# Side-chain swaps in a minibinder against a universal stress protein

The target is a universal stress protein from an unclassified Kineosporia.

Target sequence: MSENAAVRPVTTSIVVVGVDDTESSRRALAWAAQEAVRRGATLQVVTAWTWDAAEGAPLAAVDPGTLMEIAEETQSKAVDEIVGAMAEPPVVAREVVRATAAEALVEASRHADLVVVGTHGRGPVRSVLLGSVSQSVIKHSECPVVVMPPVHSHESRSEDVALSEG

Starting binder sequence: SEFREIARRVLEAYLPILRSLLEDIRSYDDIEEAELVVKFDDRTFELRVDPDGDVYVGDYDDDDEWVRFRLQ

Folding the sequences together gives this model.
């Protein structure tokens, strides 16, 4: 049973992960990559962008092409740092799509075995989602959904950085 | 109870994922839980695992139905 990962048809098993510029999405990516390896699955990394002020994009300074490039850069940085650090990474399929995050992840779920998301709160006060994105994904996903909390960066490990502490 | 029997079946169906999530959250100091949401028998279940190895299985649409299991 634990040896199922020895057979990996790339097109038959997919783990989807939503990635944006949040720490919870980076933790989601890290776990999803390991899960894809365990399953012998392709890791499909989905990053959504939209040209809509309601999604927090700066209206006056940014055109659609720039928003897409920012999303691509955000995704590439996360994938390179997290998946690129793995000794045995999964096969990765990258997708940057103009949609809401919910729309992108629900569509991806139609062909996936698992969808992994971070909590979609922005900022500490809003980290608990009433969760238009998470709730929409949960309600409409065609496969199981894993929701990962944010990763804490904690300065209580100052001994680990004592040389740099001023 | 009848909900506990269903909850146990859901737990067993997703046990490998739950153990993987448990290992992951234990690798951090400040993570209180991870969550898995699944559809099983046309119902939606929420499974929350904490670092102590407790798994709370509930009906996603009904706050009053929860069962606690211990992964030991």
């Amino acid at each position: 049973m634990s040896e199922n990962a020895a057979v990996r048809p790339v097109t038959t098993s997919i783990v989807v992960v939503g990635v944006d510029d949040t720490e919870s999405s980076r933790r989601a990516l890290a776990w999803a990559a390991q899960e894809a390896v365990r399953r012998g699955a392709t890791l499909q990394v989905v990053t959504a962008w939209t040209w809509d002020a309601a999604e927090g994009a700066p209206l006056a300074a940014v055109d659609p092409g720039t928003l897409m490039e920012i999303a691509e850069e955000t995704q590439s940085k996360a994938v390179d740092e997290i998946v690129g650090a793995m000794a045995e990474p999964p096969v990765v399929a990258r997708e940057v799509v103009r949609a809401t995050a919910a729309e992108a992840l629900v569509e991806a779920s139609r062909h996936a075995d698992l969808v992994v998301v971070g909590t979609h709160g922005r900022g500490p006060v809003r980290s608990v989602l009433l969760g238009s994105v998470s709730q929409s994904v949960i309600k409409h996903s065609e496969c199981p959904v894993v929701v990962m909390p944010p990763v804490h960066s904690h300065e209580s490990r100052s001994e680990d950085v004592a040389l740099s502490e001023g | 109870s009848e909900f506990r029997e269903i909850a146990r079946r859901v737990l067993e169906a997703y046990l490998p994922i739950l153990r993987s999530l448990l290992e992951d959250i234990r690798s951090y100091d400040d993570i209180e839980e991870a969550e898995l949401v699944v559809k099983f028998d046309d119902r939606t279940f929420e499974l929350r695992v904490d670092p102590d190895g407790d798994v709370y299985v509930g009906d996603y649409d009904d706050d009053d139905e929860w069962v606690r299991f211990r992964l030991q």

Every structure and outcome here comes from a structure prediction model, and no binding has been measured.

1. The starting binder is the first template, and the first mutant is L36M. L36, on the binder's first strand, lies loosely against target P144, V145 and V146. The modelled interface deteriorates. Methionine makes a firmer contact with V146, so the contacts alone do not account for the loss. Its flexible chain may hold this spot less well than branched leucine.

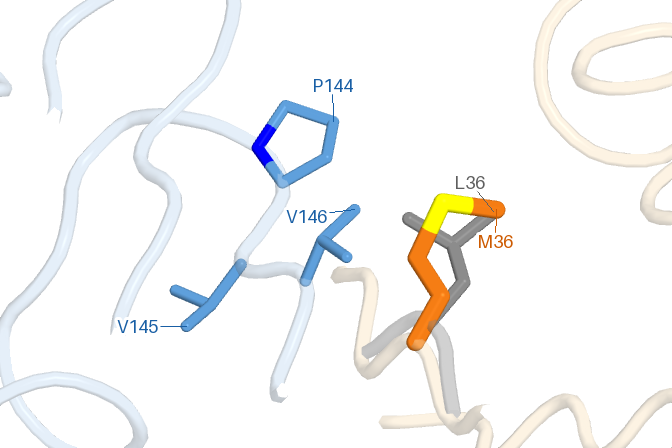
L36M beside target P144, V145 and V146, with the old side chain in gray, the new one in orange and target residues in blue. In every panel, a dashed line is a polar contact in that particular model; the text counts only contacts that most of the models share.

2. L36F replaces the same lightly touching leucine with an aromatic ring. The modelled interface deteriorates sharply, and the binder can no longer be placed with confidence. There are no reliable contacts to read, but a rigid ring may be too bulky this close to the target's strand.

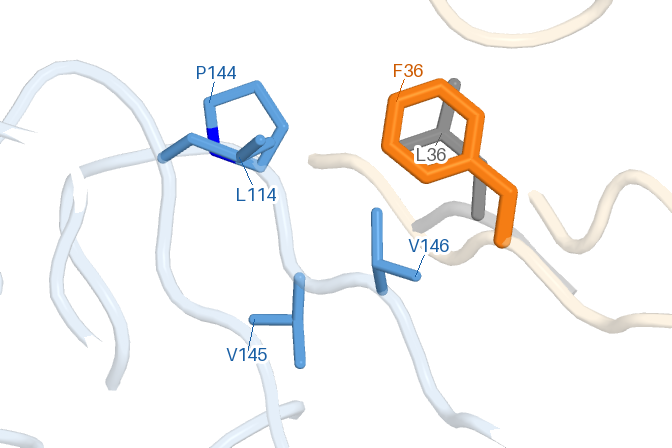
L36F with target L114, P144, V145 and V146.

3. Next is Y28P+V37E. Y28, in the binder's first helix, rests on target R27, while V37 covers target I138 and makes a backbone hydrogen bond with V145. A large deterioration of the modelled interface follows. The binder moves and P28 has no lasting partner, although E37 keeps both of valine's contacts and binder E32 reaches target P149. Proline could distort the helix, and a carboxylate is poor company for I138, but the two effects cannot be separated.

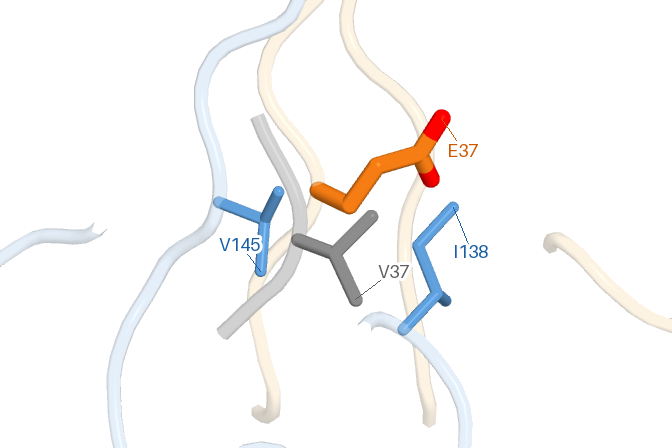
V37E with target I138 and V145.

4. I17M+I25Y changes two residues of the first helix. I17 sits against target W31, and I25 makes no consistent contact with the target. The modelled interface deteriorates severely. With the binder repositioned, M17 meets target L114 instead of W31, Y25 grazes target R27, and binder L21 comes off V146. Disruption of the hydrophobic contacts along the helix is a likely cause, though either swap could be responsible.

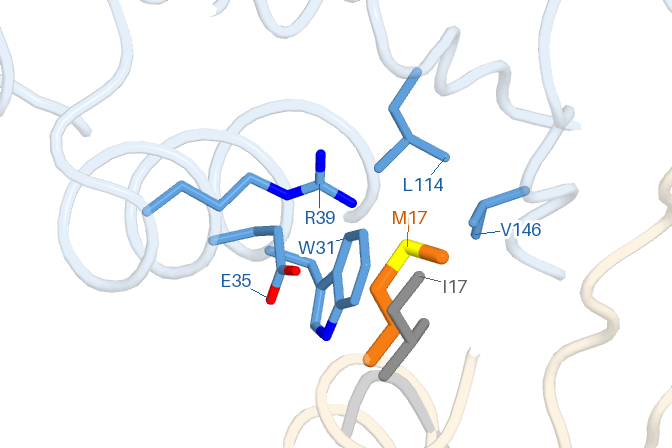
I17M with target W31, E35, R39, L114 and V146.

5. I17F changes only the isoleucine that lies on target W31. Here the modelled interface deteriorates so far that no dependable binding mode emerges. Phenylalanine is hydrophobic and could in principle stack with tryptophan, so the difficulty is probably one of size or shape.

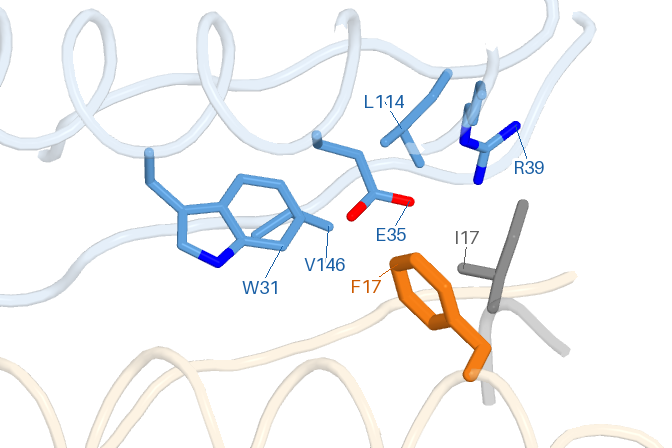
I17F with target W31, E35, R39, L114 and V146.

6. A34F+V37G adds bulk at one point on the first strand and removes it at another. A34 just reaches target V147 and P149, and V37 has its I138 contact and backbone bond to V145. On balance the modelled interface deteriorates. F34 settles against target W31, V146 and M148, while G37 keeps the backbone bond but gives up I138. As the binder moves, its D24 gains a hydrogen bond to target W31 and a salt bridge to R38, and its D61 pairs with target K139. Binder S20 loses its bond to W31, however, and Y28 leaves R27. The gains may not repay these losses and the cost of a flexible glycine in a strand.

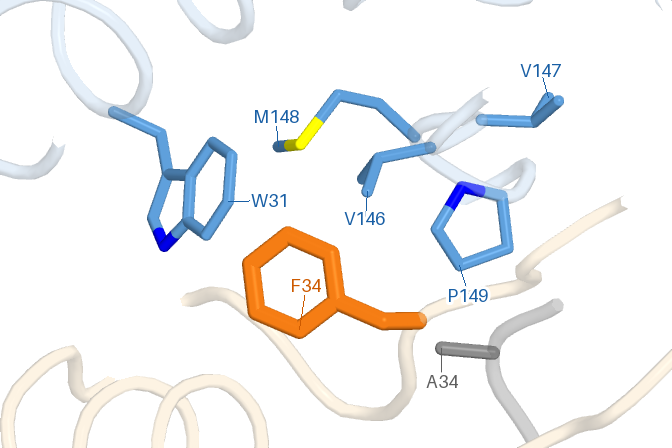
A34F with target W31, V146, V147, M148 and P149.

7. L36T puts a small polar residue where leucine brushes target P144 through V146. The result is a major deterioration of the modelled interface, with the binder's position left uncertain. Threonine generally suits strands, so a likelier problem is its hydroxyl in a spot that prefers hydrocarbon, perhaps together with its shorter reach.

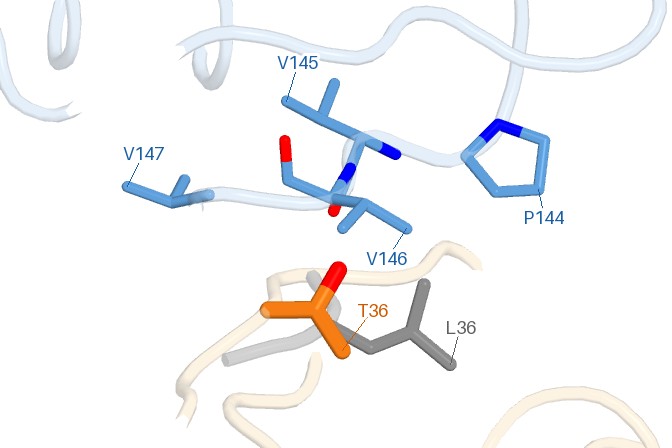
L36T, with the mutant laid onto the template's pose, beside target P144, V145, V146 and V147.

8. In Y28R+K39M, the swaps replace the tyrosine on target R27 and the first-strand lysine that hydrogen bonds to the backbone of target K139 and S141. The modelled interface deteriorates. R28 brings a positive charge close to R27, M39 has no stable contact, and binder L21 loses target V146 as the binder resettles. Both charge repulsion and the missing lysine amino group are plausible causes.

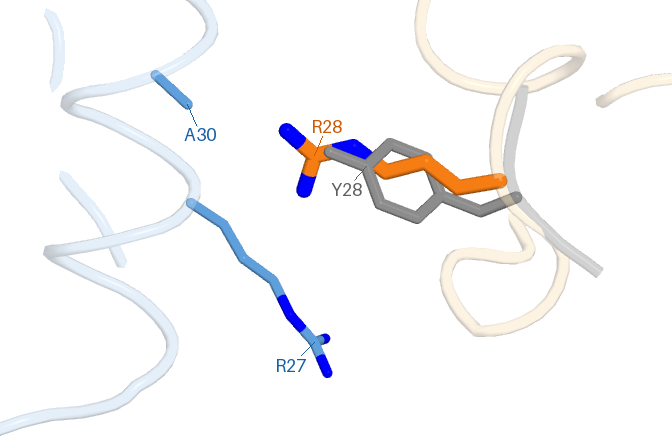
Y28R, with the template laid onto the mutant's pose, beside target R27 and A30.

9. I17A trims the side chain that meets target W31 to a methyl group. The modelled interface deteriorates steeply. The binder sits differently, with A17 only skimming target W31 and E35. Alanine is favorable in helices, so the loss probably reflects too little hydrophobic surface against the tryptophan.

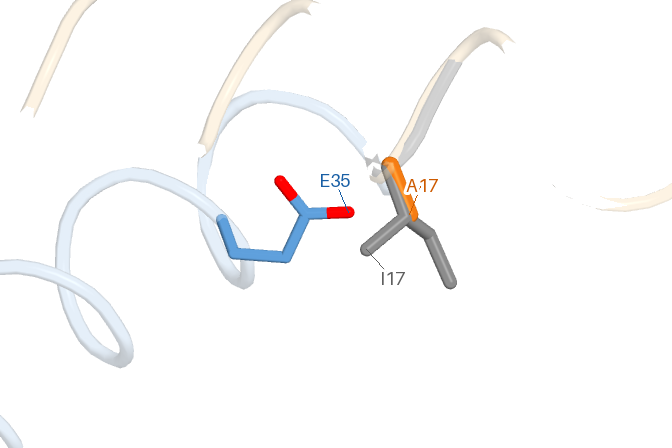
I17A, with the template laid onto the mutant's pose, beside target E35.

10. V37R places a long, charged side chain where valine touches target I138 and pairs with the V145 backbone. Deterioration of the modelled interface is pronounced. R37 retains both contacts, although the binder is displaced. Like the glutamate tried earlier, it may be bringing charge into a hydrophobic patch, and here no second swap clouds the result.

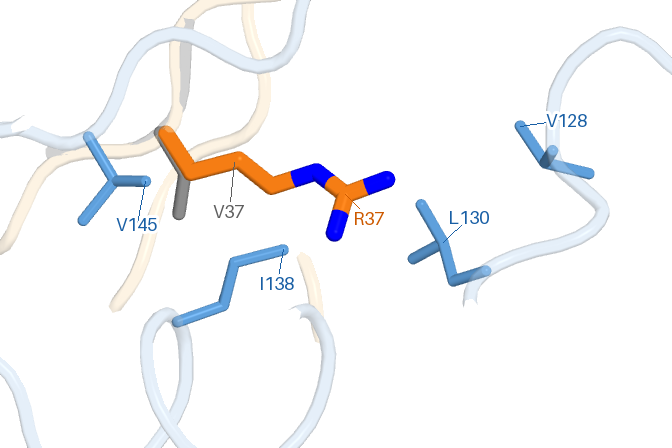
V37R with target V128, L130, I138 and V145.

11. Y28D exchanges the ring lying on target R27 for a short acid. The modelled interface deteriorates. Despite its opposite charge, D28 makes only a glancing contact with the arginine and no salt bridge. The tyrosine's reach and broad surface seem to count for more than a negative charge here.

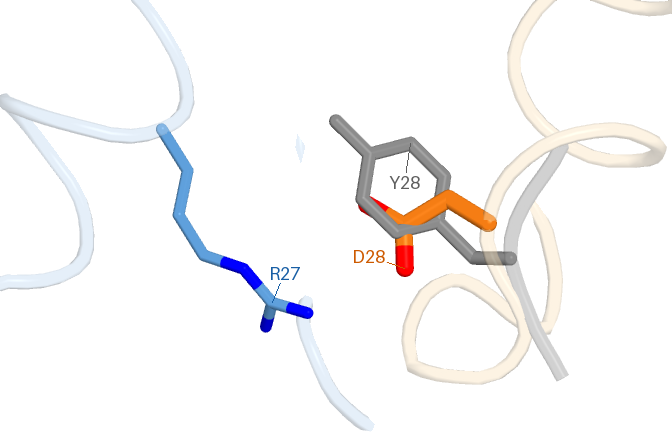
Y28D, with the template laid onto the mutant's pose, beside target R27.

12. I17D introduces an acid at the isoleucine facing target W31. The modelled interface deteriorates drastically, and the prediction offers no trustworthy arrangement of the two chains. Aspartate is costly to bury and weak in helices. Together with the alanine and phenylalanine mutants, this suggests that the site needs a medium-sized aliphatic residue.

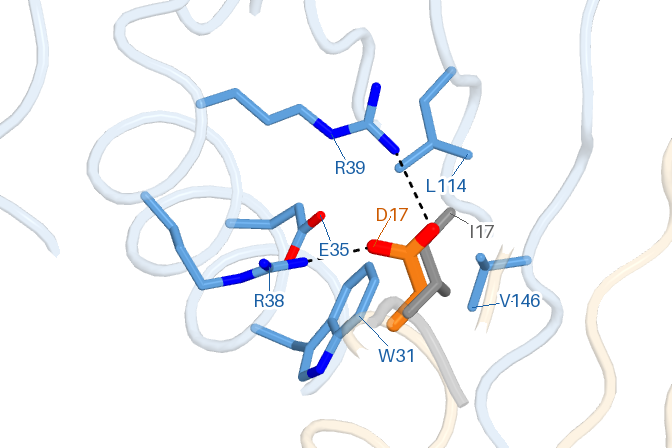
I17D with target W31, E35, R38, R39, L114 and V146.

13. Y28F removes just the hydroxyl from the tyrosine on target R27. This is enough for the modelled interface to deteriorate. The remaining ring is only in faint contact with R27. No hydrogen bond from Y28 to the target is evident, so the hydroxyl may help by extending or positioning the ring's contact.

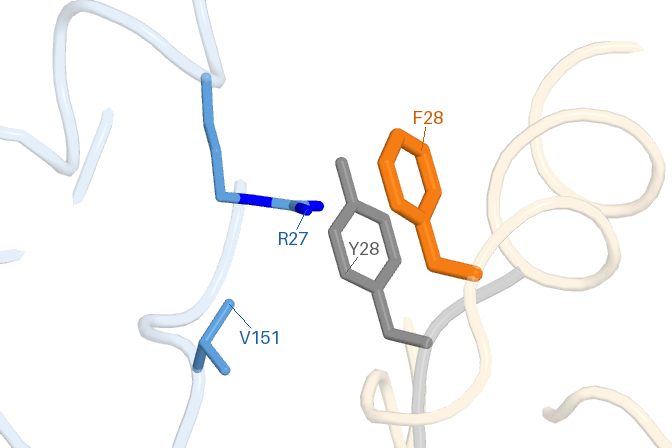
Y28F with target R27 and V151.

14. L36V shortens the leucine near target P144, V145 and V146 by one carbon. The modelled interface deteriorates, with V36 nestling against V146. The loss is smaller than with the similarly shaped threonine, which supports a need for nonpolar character. Why leucine does best is not clear from its light target contacts, and it may also support the binder's own core.

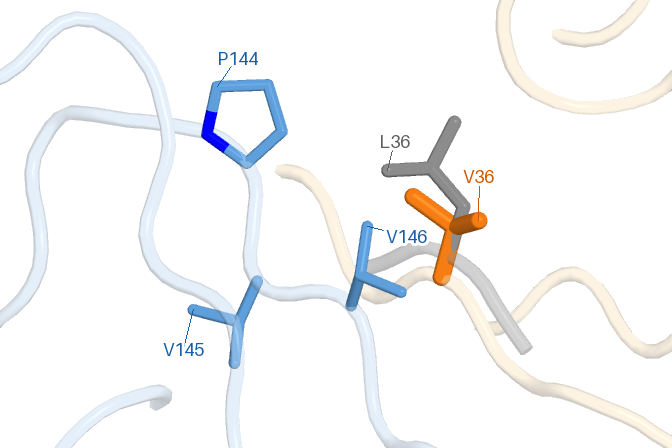
L36V with target P144, V145 and V146.

15. E35F alters a first-strand residue of the binder whose only contact is a backbone hydrogen bond with target V147. The modelled interface improves, and this mutant becomes the template. F35 keeps that bond and lays its ring against target G123, P124, V125 and P149. The binder adjusts its position, so that its E33 and E46 hydrogen bond to the backbone of target G123 and V125 respectively, and its V37 also touches V125. The ring probably gives this largely nonpolar stretch a surface that glutamate could not offer.

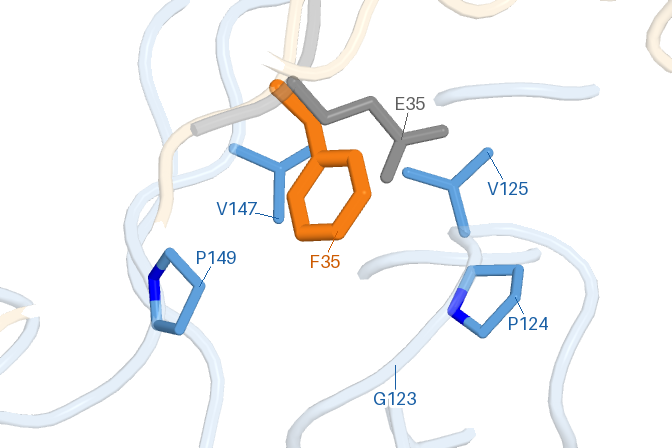
E35F with target G123, P124, V125, V147 and P149.

16. Y28F is now made in the template carrying F35, where the tyrosine still leans on target R27. The modelled interface deteriorates heavily. F28 has no persistent target contact, binder E33 loses its bond to target G123, and F35 parts from G123 and P124. The tyrosine may steady this whole end of the interface, including contacts made by the strand.

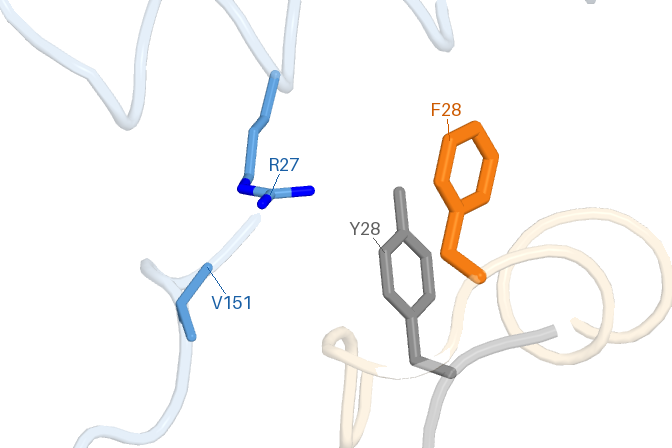
Y28F in the F35 template, with target R27 and V151.

17. F35E+D63P restores the binder's original glutamate and puts proline in one of its loops. F35 contacts target G123, P124, V125 and P149, while D63 lies against target R126 and forms a salt bridge with it. For this pair the modelled interface deteriorates. E35 retains only the backbone bond to V147, and P63 scarcely reaches R126. Binder E33 also loses its bond to G123, and E46 its contact with V125. The result fits the earlier benefit of F35, but the broken salt bridge may contribute too.

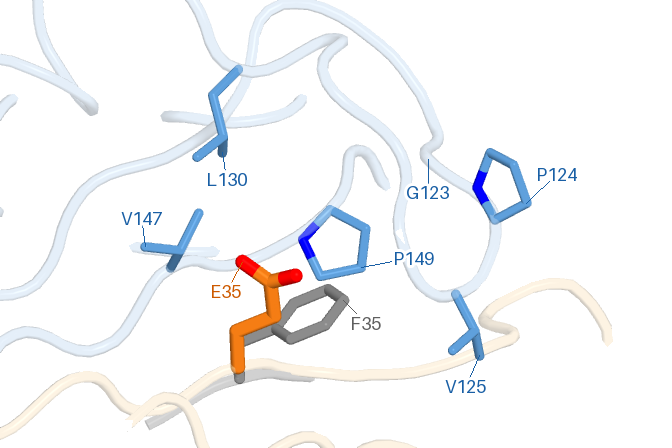
F35E with target G123, P124, V125, L130, V147 and P149.

18. I31E+E33P changes the binder's connection from first helix to first strand. I31, in the loop, touches target R27 and V151, and E33, at the start of the strand, hydrogen bonds to the backbone of target G123. The modelled interface improves, making this the new template. E31 has no regular partner, P33 only brushes target P149, and F35 leaves G123, P124 and V125. The gains lie with other binder residues: L21 reaches target M148, D30 forms a salt bridge with R27, and E32 rests against P150. Proline may stiffen the connection, and glutamate may suit an exposed position, but neither swap can be credited alone.

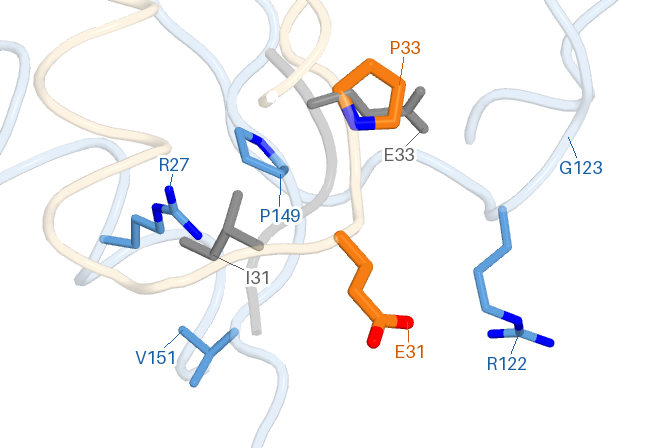
I31E+E33P with target R27, R122, G123, P149 and V151.

19. D29P+G58A changes a loop residue and a third-strand residue of the binder, neither in sustained contact with the target. The modelled interface is essentially unchanged, and the template is kept. P29 and binder D30 now touch target H152, but D30 gives up its salt bridge with R27, and A58 remains out of contact. The gain and loss may roughly cancel.

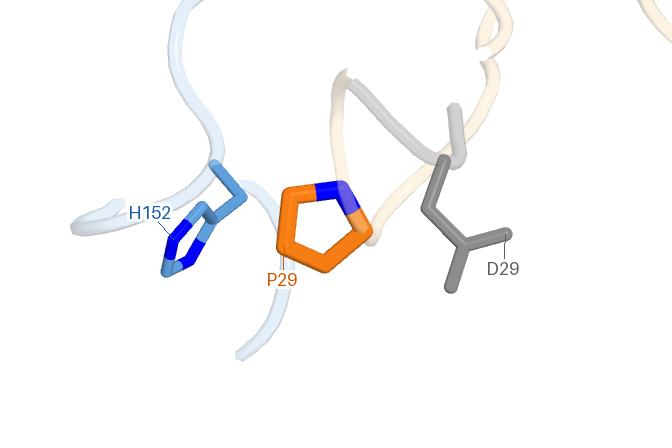
D29P with target H152.

The best design overall is mutant 18, which carries I31E+E33P+E35F. Its modelled interface is greatly improved over the starting binder's and is predicted with confidence.

Final binder sequence: SEFREIARRVLEAYLPILRSLLEDIRSYDDEEPAFLVVKFDDRTFELRVDPDGDVYVGDYDDDDEWVRFRLQ

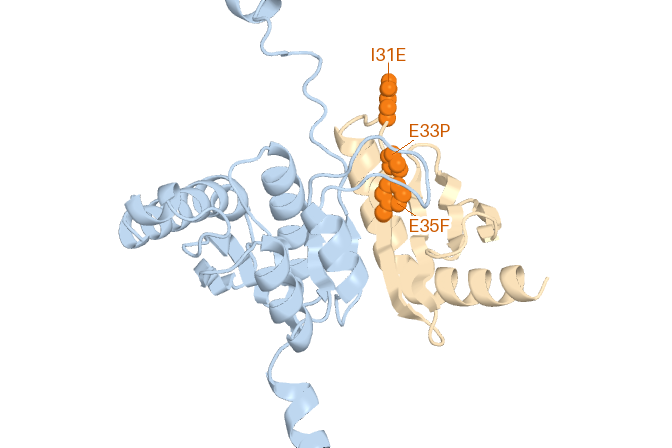
The whole final complex, with the target in pale blue, the binder in pale orange and the side chains that differ from the start as orange spheres.

Against this target, the predictions favor a helix laid across W31 and a strand paired with the backbone of V145 and V147. On the binder's helix, I17 and L21 supply aliphatic surface against target W31, with L21 extending to V146 and M148. Binder S20 hydrogen bonds to target W31 and R38. Target R27 is met by the binder's Y28 ring and by salt bridges from D24 and D30. Isoleucine is preferred at 17 and tyrosine at 28, where even phenylalanine falls short.

On the binder's strand, the predictions favor leucine at 36 and a compact hydrophobic residue at 37, which shares target I138 with binder Y60. Binder V38 covers target P144, and K39 donates a hydrogen bond to the backbone of target S141. Phenylalanine is preferred to glutamate at 35, although its contacts with target G123 through V125 do not survive into the final model. E31 and P33 are favored as a pair, with binder E32 between them touching target P150 and H152.

The changes to avoid, on these predictions, are a tiny, acidic or aromatic residue at binder position 17, a polar or aromatic one at 36, charge at 37, and loss of the tyrosine at 28. Several mutants gain contacts and still deteriorate, so a new contact is best judged by what happens to the rest of the interface.